Side-chain replacements in a minibinder against Cmr5

A phenylalanine on a surface helix lay at the centre of the modelled binding site on Cmr5, a CRISPR type III-B/RAMP module-associated protein from Eubacteriales. All structures and binding outcomes described here came from computation, not experiment.

Target sequence: MNKRVVDSWLSIAYNAIEKCGISEMKDGVNCIQRTYRSQISNFGAAVTMGSIKSAVAFFSQQGKAVADRPKLLQAMYFIISNGEILTPDEIFKWLCSQDQSEVREKFINASVALKLAMNFYKLLPEKNSDNAQKGDGESE

Starting 66-residue minibinder: MPSEKVKRLIEALRKAKNTEEIARVVEEAAKETEDKAVLRILRQLFYAAAMGNPEAIEEKIKELEQ

Co-folded model of the target and the binder:
Amino acid sequence: MNKRVVDSWLSIAYNAIEKCGISEMKDGVNCIQRTYRSQISNFGAAVTMGSIKSAVAFFSQQGKAVADRPKLLQAMYFIISNGEILTPDEIFKWLCSQDQSEVREKFINASVALKLAMNFYKLLPEKNSDNAQKGDGESE
Amino acid sequence: MPSEKVKRLIEALRKAKNTEEIARVVEEAAKETEDKAVLRILRQLFYAAAMGNPEAIEEKIKELEQ
């Protein structure tokens, strides 16, 4: 983890959270579903147990109600790229052309920057069938 | 009716001796392909190879053949 890089990426991380649809406004307060924080930890575990490519491939999976992983992946790439949004498949393609040691560190730094940026949001309880599962048209 | 590039990809995947060779073939193909459908299959195939799942690998290769 490089503290200088993480600090410089913090403002970009706020933009990533907003642009990738990770935050939501609830009762006048910017909020984040708490599952995003635990999924950052799951990303770290996936990188540790495998490779950055395997972690990215895993986080590219679309699921129904709990598939916020693609948004986190896109946010990390947004930070690394200084503002670019790619699909998970495009991120995987880009990753295949990168030096694996260098890109691994970039994703780790981006994940830390995201975690730090999330401290400025109110964390909501874990998603369940009561709310965010109604199928609102927010996915775009 | 796969393209000539996809046919060569399938041949390379079928010749691979282990999941590490499959992963390498997938990585090289992903760099070069501009076909979104092929790219999606390649990402899924990479994951299947990483998990060591021969049935998932075979399934994804068959999708390329379609």

That residue, target Phe92, formed a nonpolar patch with Ala57 and Cys96, bordered by the charged Lys53, Asp89 and Lys93. The binder met this surface with helix 2, helix 3 and the loop between them. Each mutant was made from the best design so far and compared with it, and replacements were carried forward only where stated.

(1) Binder Val26, which lay against target Phe92 from helix 2, was changed to Asn. The result was a loss in predicted binding. Asn26 only grazed the ring, and the salt bridge from binder Glu34 to target Lys93 disappeared. A polar amide probably suited the aromatic surface less well than valine's methyl groups.

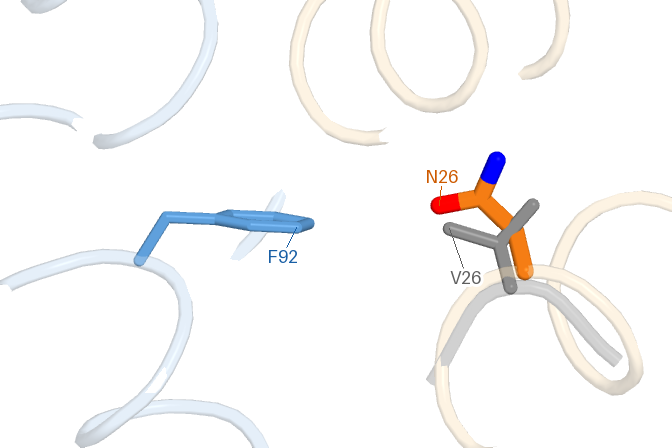
Binder Val26 to Asn beside target Phe92, with the old side chain in gray, the new one in orange and the target in blue. Here and below, any dashes link polar atoms that lie close in one sampled model; the text goes by what most predictions agree on, which may be fewer bonds.

(2) Binder Glu27 to Leu was combined with Glu34 to Asp. Glu27, in helix 2, had touched target Cys96 and formed a salt bridge with Lys53, while Glu34, in the loop, had paired with target Lys93. The prediction was strongly unfavorable. No reliable binding mode emerged. Removing one charge and shortening the reach of the other may have undermined the pairing with the lysines, but the effects were not separated.

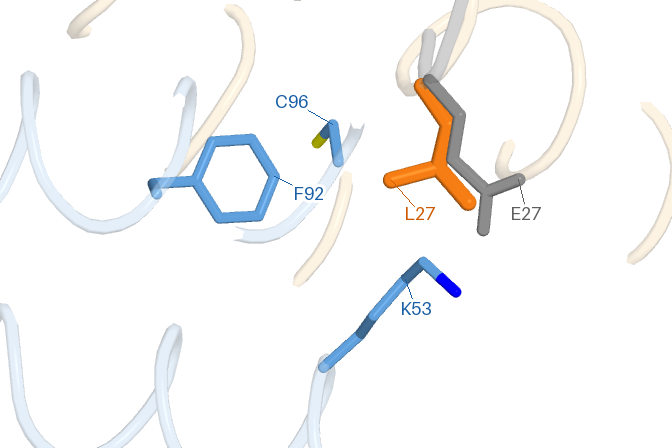
Binder Glu27 to Leu, with target Lys53, Phe92 and Cys96.

(3) Binder Glu32 to Leu, in helix 2, was paired with Ala50 to Gly, in helix 3. The old residues had only brushed target Lys93 and Ser54, respectively. Predicted affinity roughly equalled that of the best design so far. Leu32 remained marginal and Gly50 made no lasting contact. Binder Glu34 lost its salt bridge to target Lys93, suggesting that this pairing was dispensable.

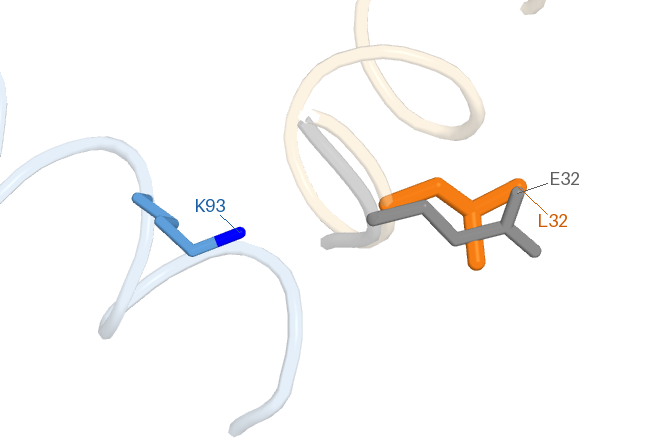
Binder Glu32 to Leu, with target Lys93.

(4) Binder Lys31, which rested on target Cys96 from helix 2, was changed to Ser. Modelled binding weakened. Ser31 made a backbone hydrogen bond to target Lys93 but no longer covered Cys96, so the lysine's long hydrocarbon stem had probably supplied useful packing.

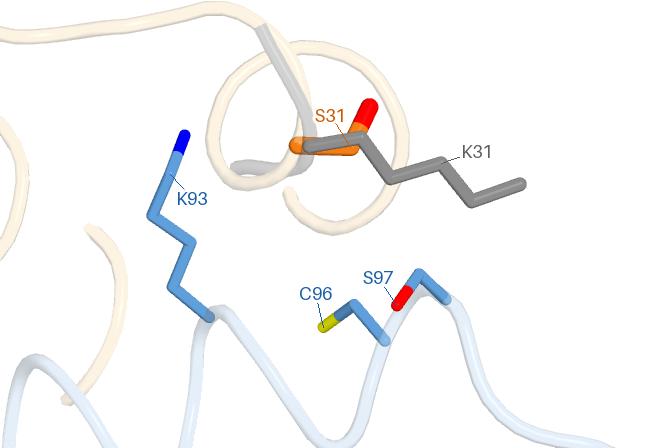
Binder Lys31 to Ser, with target Lys93, Cys96 and Ser97.

(5) Binder Arg43, in helix 3, was changed to Val. The arginine had contacted target Ala57, Ser60 and Phe92 and formed a salt bridge with Asp89. The replacement was predicted to be beneficial and was carried forward. Val43 gave up the salt bridge and Ser60 but still met Ala57, Asp89 and Phe92. A compact nonpolar side chain probably fitted this patch better than a long, flexible, charged one.

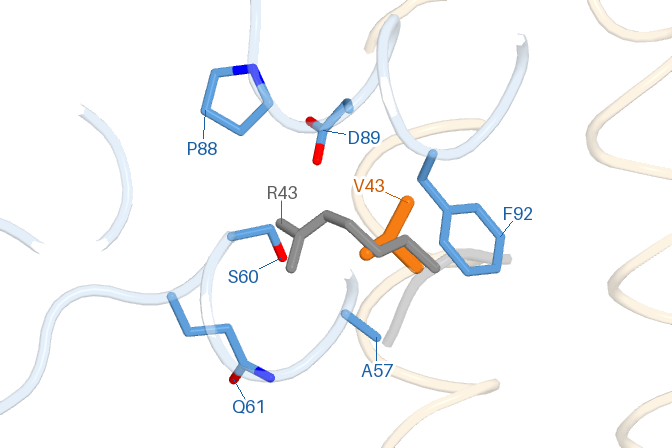
Binder Arg43 to Val, with target Ala57, Ser60, Asp89 and Phe92.

(6) Binder Phe46 to Tyr and Tyr47 to Ala were made together in helix 3. Phe46 had touched target Lys53, Ser54 and Phe92, and Tyr47 had touched target Ala57, Phe58 and Gln61. Predicted affinity exceeded that of the Val43 design, and both replacements were kept. Tyr46 added Ala57 to the contacts at its position, while Ala47 retained only Ala57. Trimming one ring may have let its neighbor settle closer, although neither replacement could be credited alone.

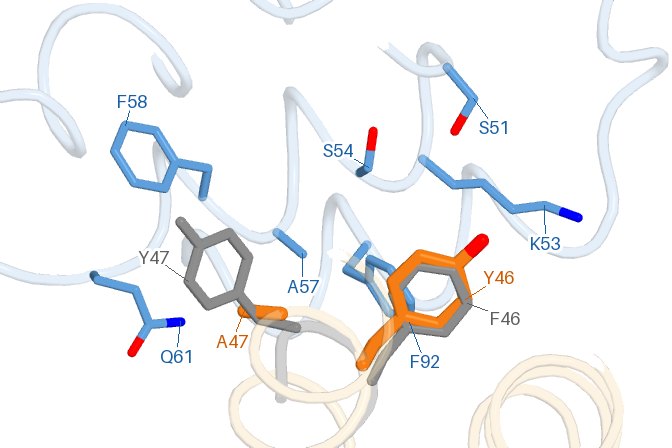
Binder Phe46 to Tyr and Tyr47 to Ala, with target Lys53, Ser54, Ala57, Phe58, Gln61 and Phe92.

(7) Binder Gln44 to His accompanied Tyr46 to Ser, both in helix 3. Gln44 had grazed target Gln61, whereas Tyr46 had spanned target Lys53, Ser54, Ala57 and Phe92. The result was a large loss in computed binding. His44 leaned on Gln61, but Ser46 reached only Phe92. Helix 2 gained contacts, while binder Glu34 lost its salt bridge. Removal of the broad aromatic surface was the likelier cause, though it was not isolated.

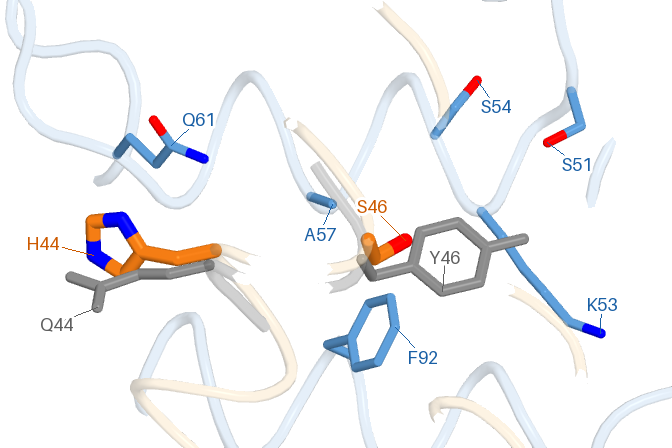
Binder Tyr46 to Ser and Gln44 to His, with target Lys53, Ser54, Ala57, Gln61 and Phe92.

(8) Binder Glu34, the salt-bridge partner of target Lys93, was changed to Asn, and Tyr46, lying across target Lys53, Ser54, Ala57 and Phe92, was returned to Phe. The predicted effect was negligible. Asn34 hydrogen-bonded to Lys93, and Phe46 lost only the Ala57 contact. Neither the loop charge nor the tyrosine hydroxyl seemed essential, unless their effects cancelled.

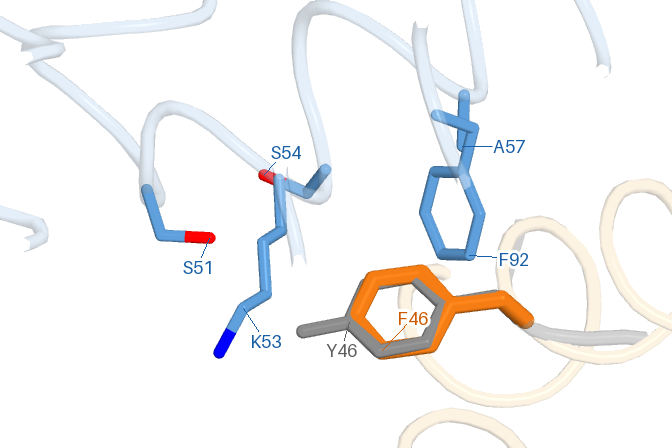
Binder Tyr46 to Phe, with target Lys53, Ser54, Ala57 and Phe92.

(9) Binder Ala30 to Asp was combined with Glu34 to Tyr. Ala30, in helix 2, had sat against target Phe92, and Glu34 had paired with target Lys93. Expected affinity fell far behind that of the best design so far. The binder could not be placed with confidence. A charge against the phenylalanine, a bulky ring in the loop, or both could have been responsible.

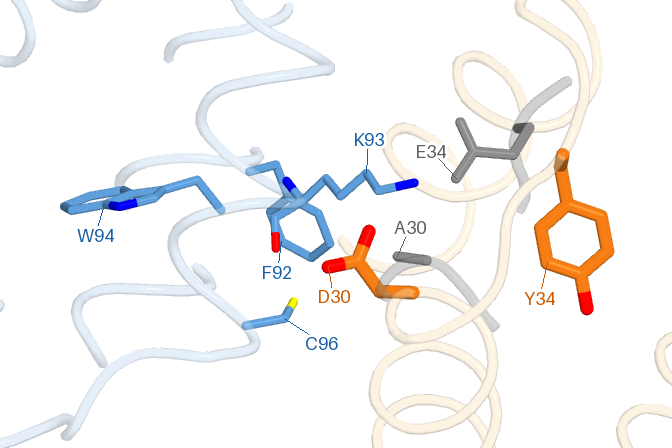
Binder Ala30 to Asp and Glu34 to Tyr, overlaid on the earlier pose, with target Phe92, Lys93, Trp94 and Cys96.

(10) Binder Ala30, whose methyl group met target Phe92, was changed to Asp alone. Predicted binding dropped sharply. Again no well-defined complex formed, so this replacement was sufficient without Tyr34. Burying a carboxylate against a nonpolar ring probably cost too much hydration.

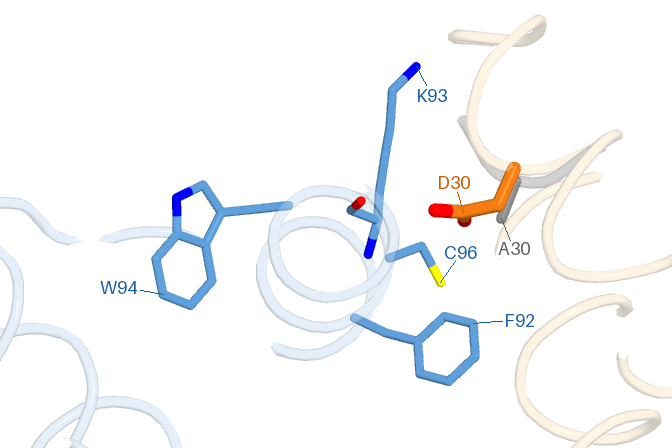
Binder Ala30 to Asp, overlaid on the earlier pose, with target Phe92, Lys93, Trp94 and Cys96.

(11) Binder Ala30, facing target Phe92, was next changed to Ile. The computed verdict was detrimental. Ile30 touched both Phe92 and Lys93, but the salt bridges from binder Glu34 to target Lys93 and from binder Arg40 to target Asp89 were lost, as was the contact of binder Tyr46 with target Ser54. The extra bulk appeared to wedge the surfaces apart.

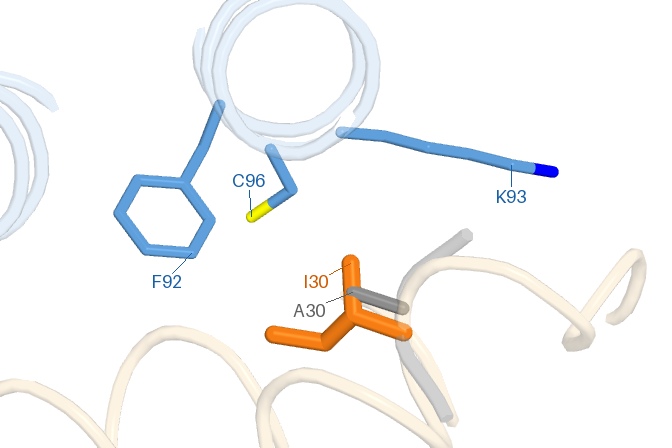
Binder Ala30 to Ile, with target Phe92, Lys93 and Cys96.

(12) Binder Ile22, a helix 2 residue without persistent target contact, was changed to Val. Predicted affinity was about level with the best design so far. Val22 also stayed off the interface, where losing a methyl group presumably mattered little.

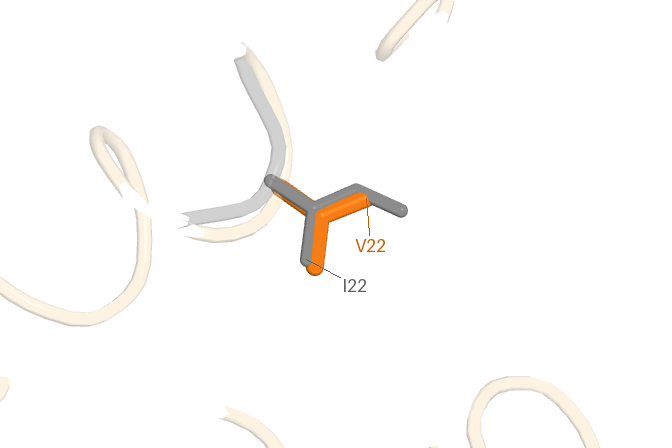
Binder Ile22 to Val, with no target residue near enough to be drawn.

(13) Binder Ala30 to Leu was paired with Gln44 to Arg. The old residues had rested on target Phe92 and skimmed target Gln61, respectively. Modelled binding declined. On the target, Leu30 reached Phe92 and Cys96, Arg44 met Gln61 and formed a salt bridge with Asp89, and binder Leu39 gained Glu90. However, binder Glu27 and Lys31 left target Cys96, and binder Tyr46 left target Ser54. This resembled the apparent crowding by Ile30, although Arg44 may also have contributed.

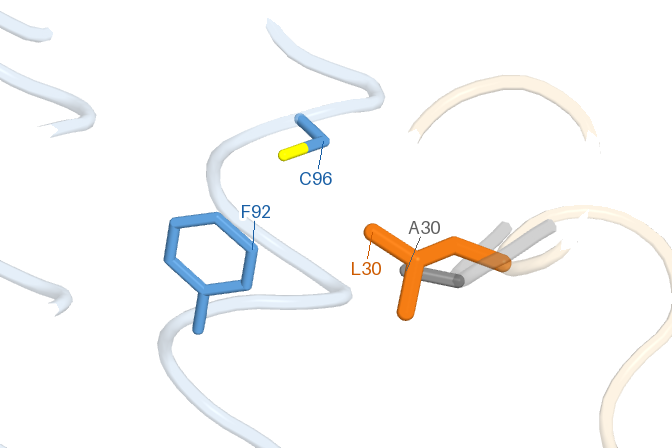
Binder Ala30 to Leu, with target Phe92 and Cys96.

(14) Binder Ala30, in contact with target Phe92, was changed to Lys. The replacement was predicted to be highly detrimental. No dependable pose was found. With both charges and both larger aliphatic residues disfavored, this position seemed to need a side chain that was small as well as uncharged.

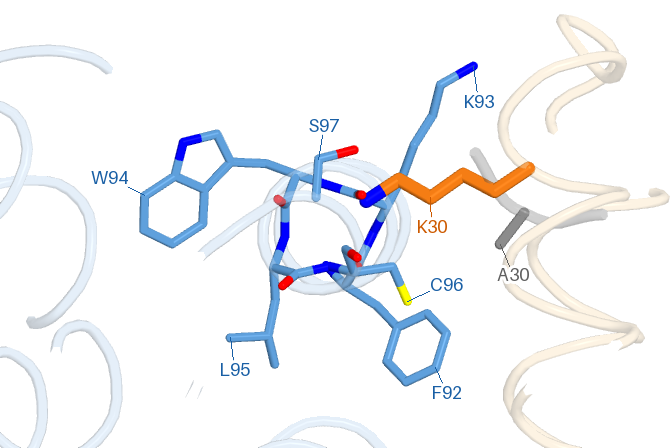
Binder Ala30 to Lys, overlaid on the earlier pose, with target Phe92 through Ser97.

(15) Binder Val43, nestled against target Ala57, Asp89 and Phe92, was changed to Ala. Computed affinity trailed that of the best design so far. Ala43 kept only Phe92, although binder Val26 regained that ring and binder Ala30 and Lys31 made backbone hydrogen bonds to target Lys93. Alanine probably underfilled a space that valine fitted better than arginine had.

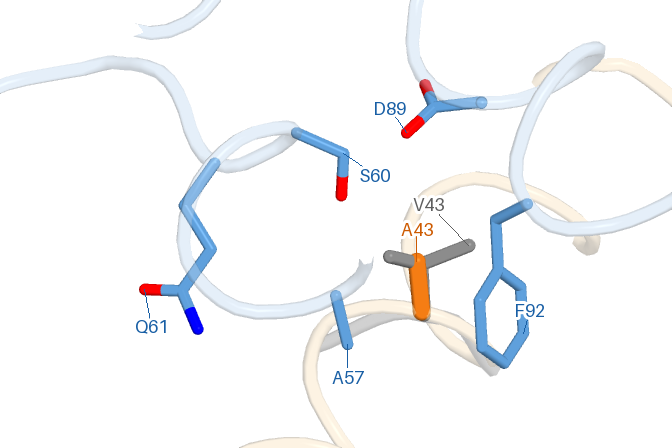
Binder Val43 to Ala, with target Ala57, Ser60, Gln61, Asp89 and Phe92.

(16) Binder Gln44, in glancing contact with target Gln61, was changed to Asn. Predicted binding was essentially unchanged. Asn44 formed a hydrogen bond to Gln61, which at the edge of the interface probably offered little advantage over bonding to water.

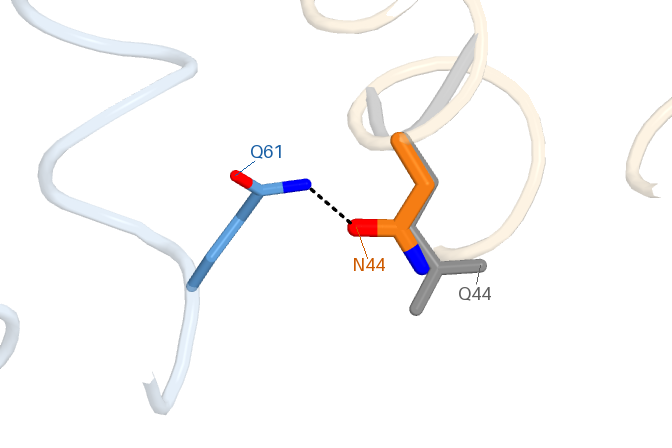
Binder Gln44 to Asn, with target Gln61.

(17) Binder Leu39, which lay against target Asp89 and Lys93 from helix 3, was changed to His. The computed effect was severely detrimental. The binder adopted a different pose, with His39 touching target Tyr14, Asn30 and Tyr121 and hydrogen-bonding to Tyr14 and the Phe120 backbone. The polar ring presumably could not reproduce leucine's packing along the hydrocarbon parts of the original site.

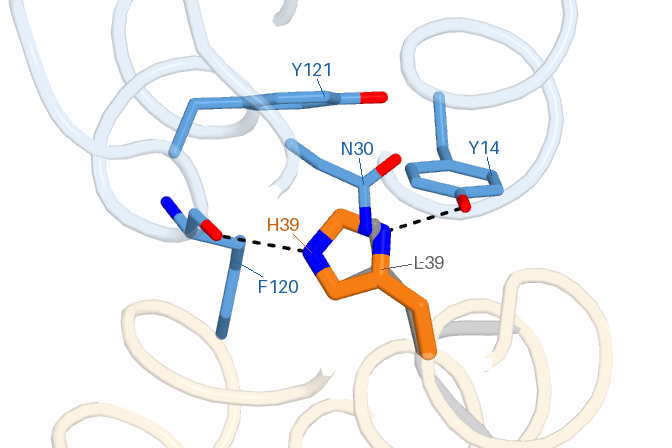
Binder Leu39 to His, with the old binder overlaid on the new pose beside target Tyr14, Asn30, Phe120 and Tyr121.

(18) Binder Arg40 to Lys and Tyr46 to Gln were combined in helix 3. Arg40 had formed a salt bridge with target Asp89, and Tyr46 had covered target Lys53, Ser54, Ala57 and Phe92. Predicted affinity fell far short of the best design so far. No convincing complex was obtained. As in mutant 7, loss of the ring was a plausible cause, but the accompanying replacement could not be excluded.

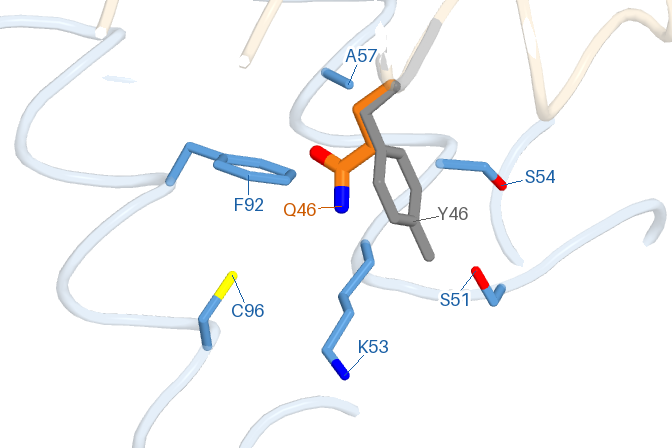
Binder Tyr46 to Gln, overlaid on the earlier pose, with target Lys53, Ser54, Ala57 and Phe92.

The best design overall was mutant 6, carrying Arg43 to Val, Phe46 to Tyr and Tyr47 to Ala. Its interface was modelled with confidence, and its predicted binding was far better than that of the starting design.

Final sequence: MPSEKVKRLIEALRKAKNTEEIARVVEEAAKETEDKAVLRILVQLYAAAAMGNPEAIEEKIKELEQ

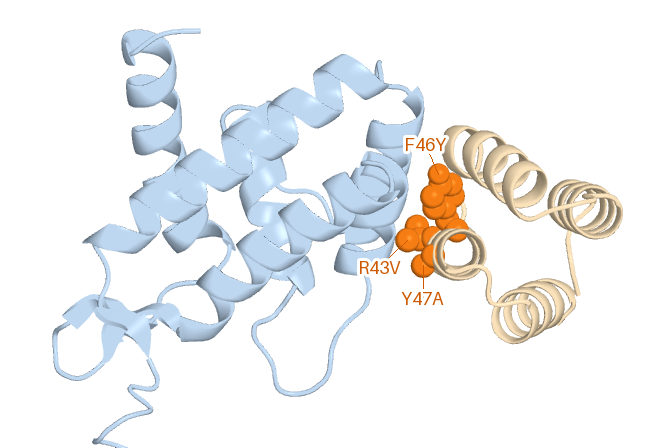
The final complex, with the target in pale blue, the binder in pale orange and the side chains that differ from the start as orange spheres.

The predictions favored a binder that fitted closely around target Phe92 and Ala57, with a small, uncharged Ala at binder position 30, a medium-sized nonpolar Val at 43, and an aromatic ring at 46 alongside Ala47. Tyr was retained at 46, although Phe appeared to serve as well. Around this core, they favored binder Leu39 against target Asp89 and Lys93, and the long Lys31 side chain over target Cys96. Binder Glu27, Glu34 and Arg40 paired with target Lys53, Lys93 and Asp89, respectively; none was replaced alone, and the Glu34 bridge seemed expendable. Binder positions 22, 32, 44 and 50 tolerated some change without gain. The predictions argued against charge or bulk at 30, Asn at 26, His at 39, Arg or Ala at 43 and, on the evidence of double mutants, removal of the ring at 46.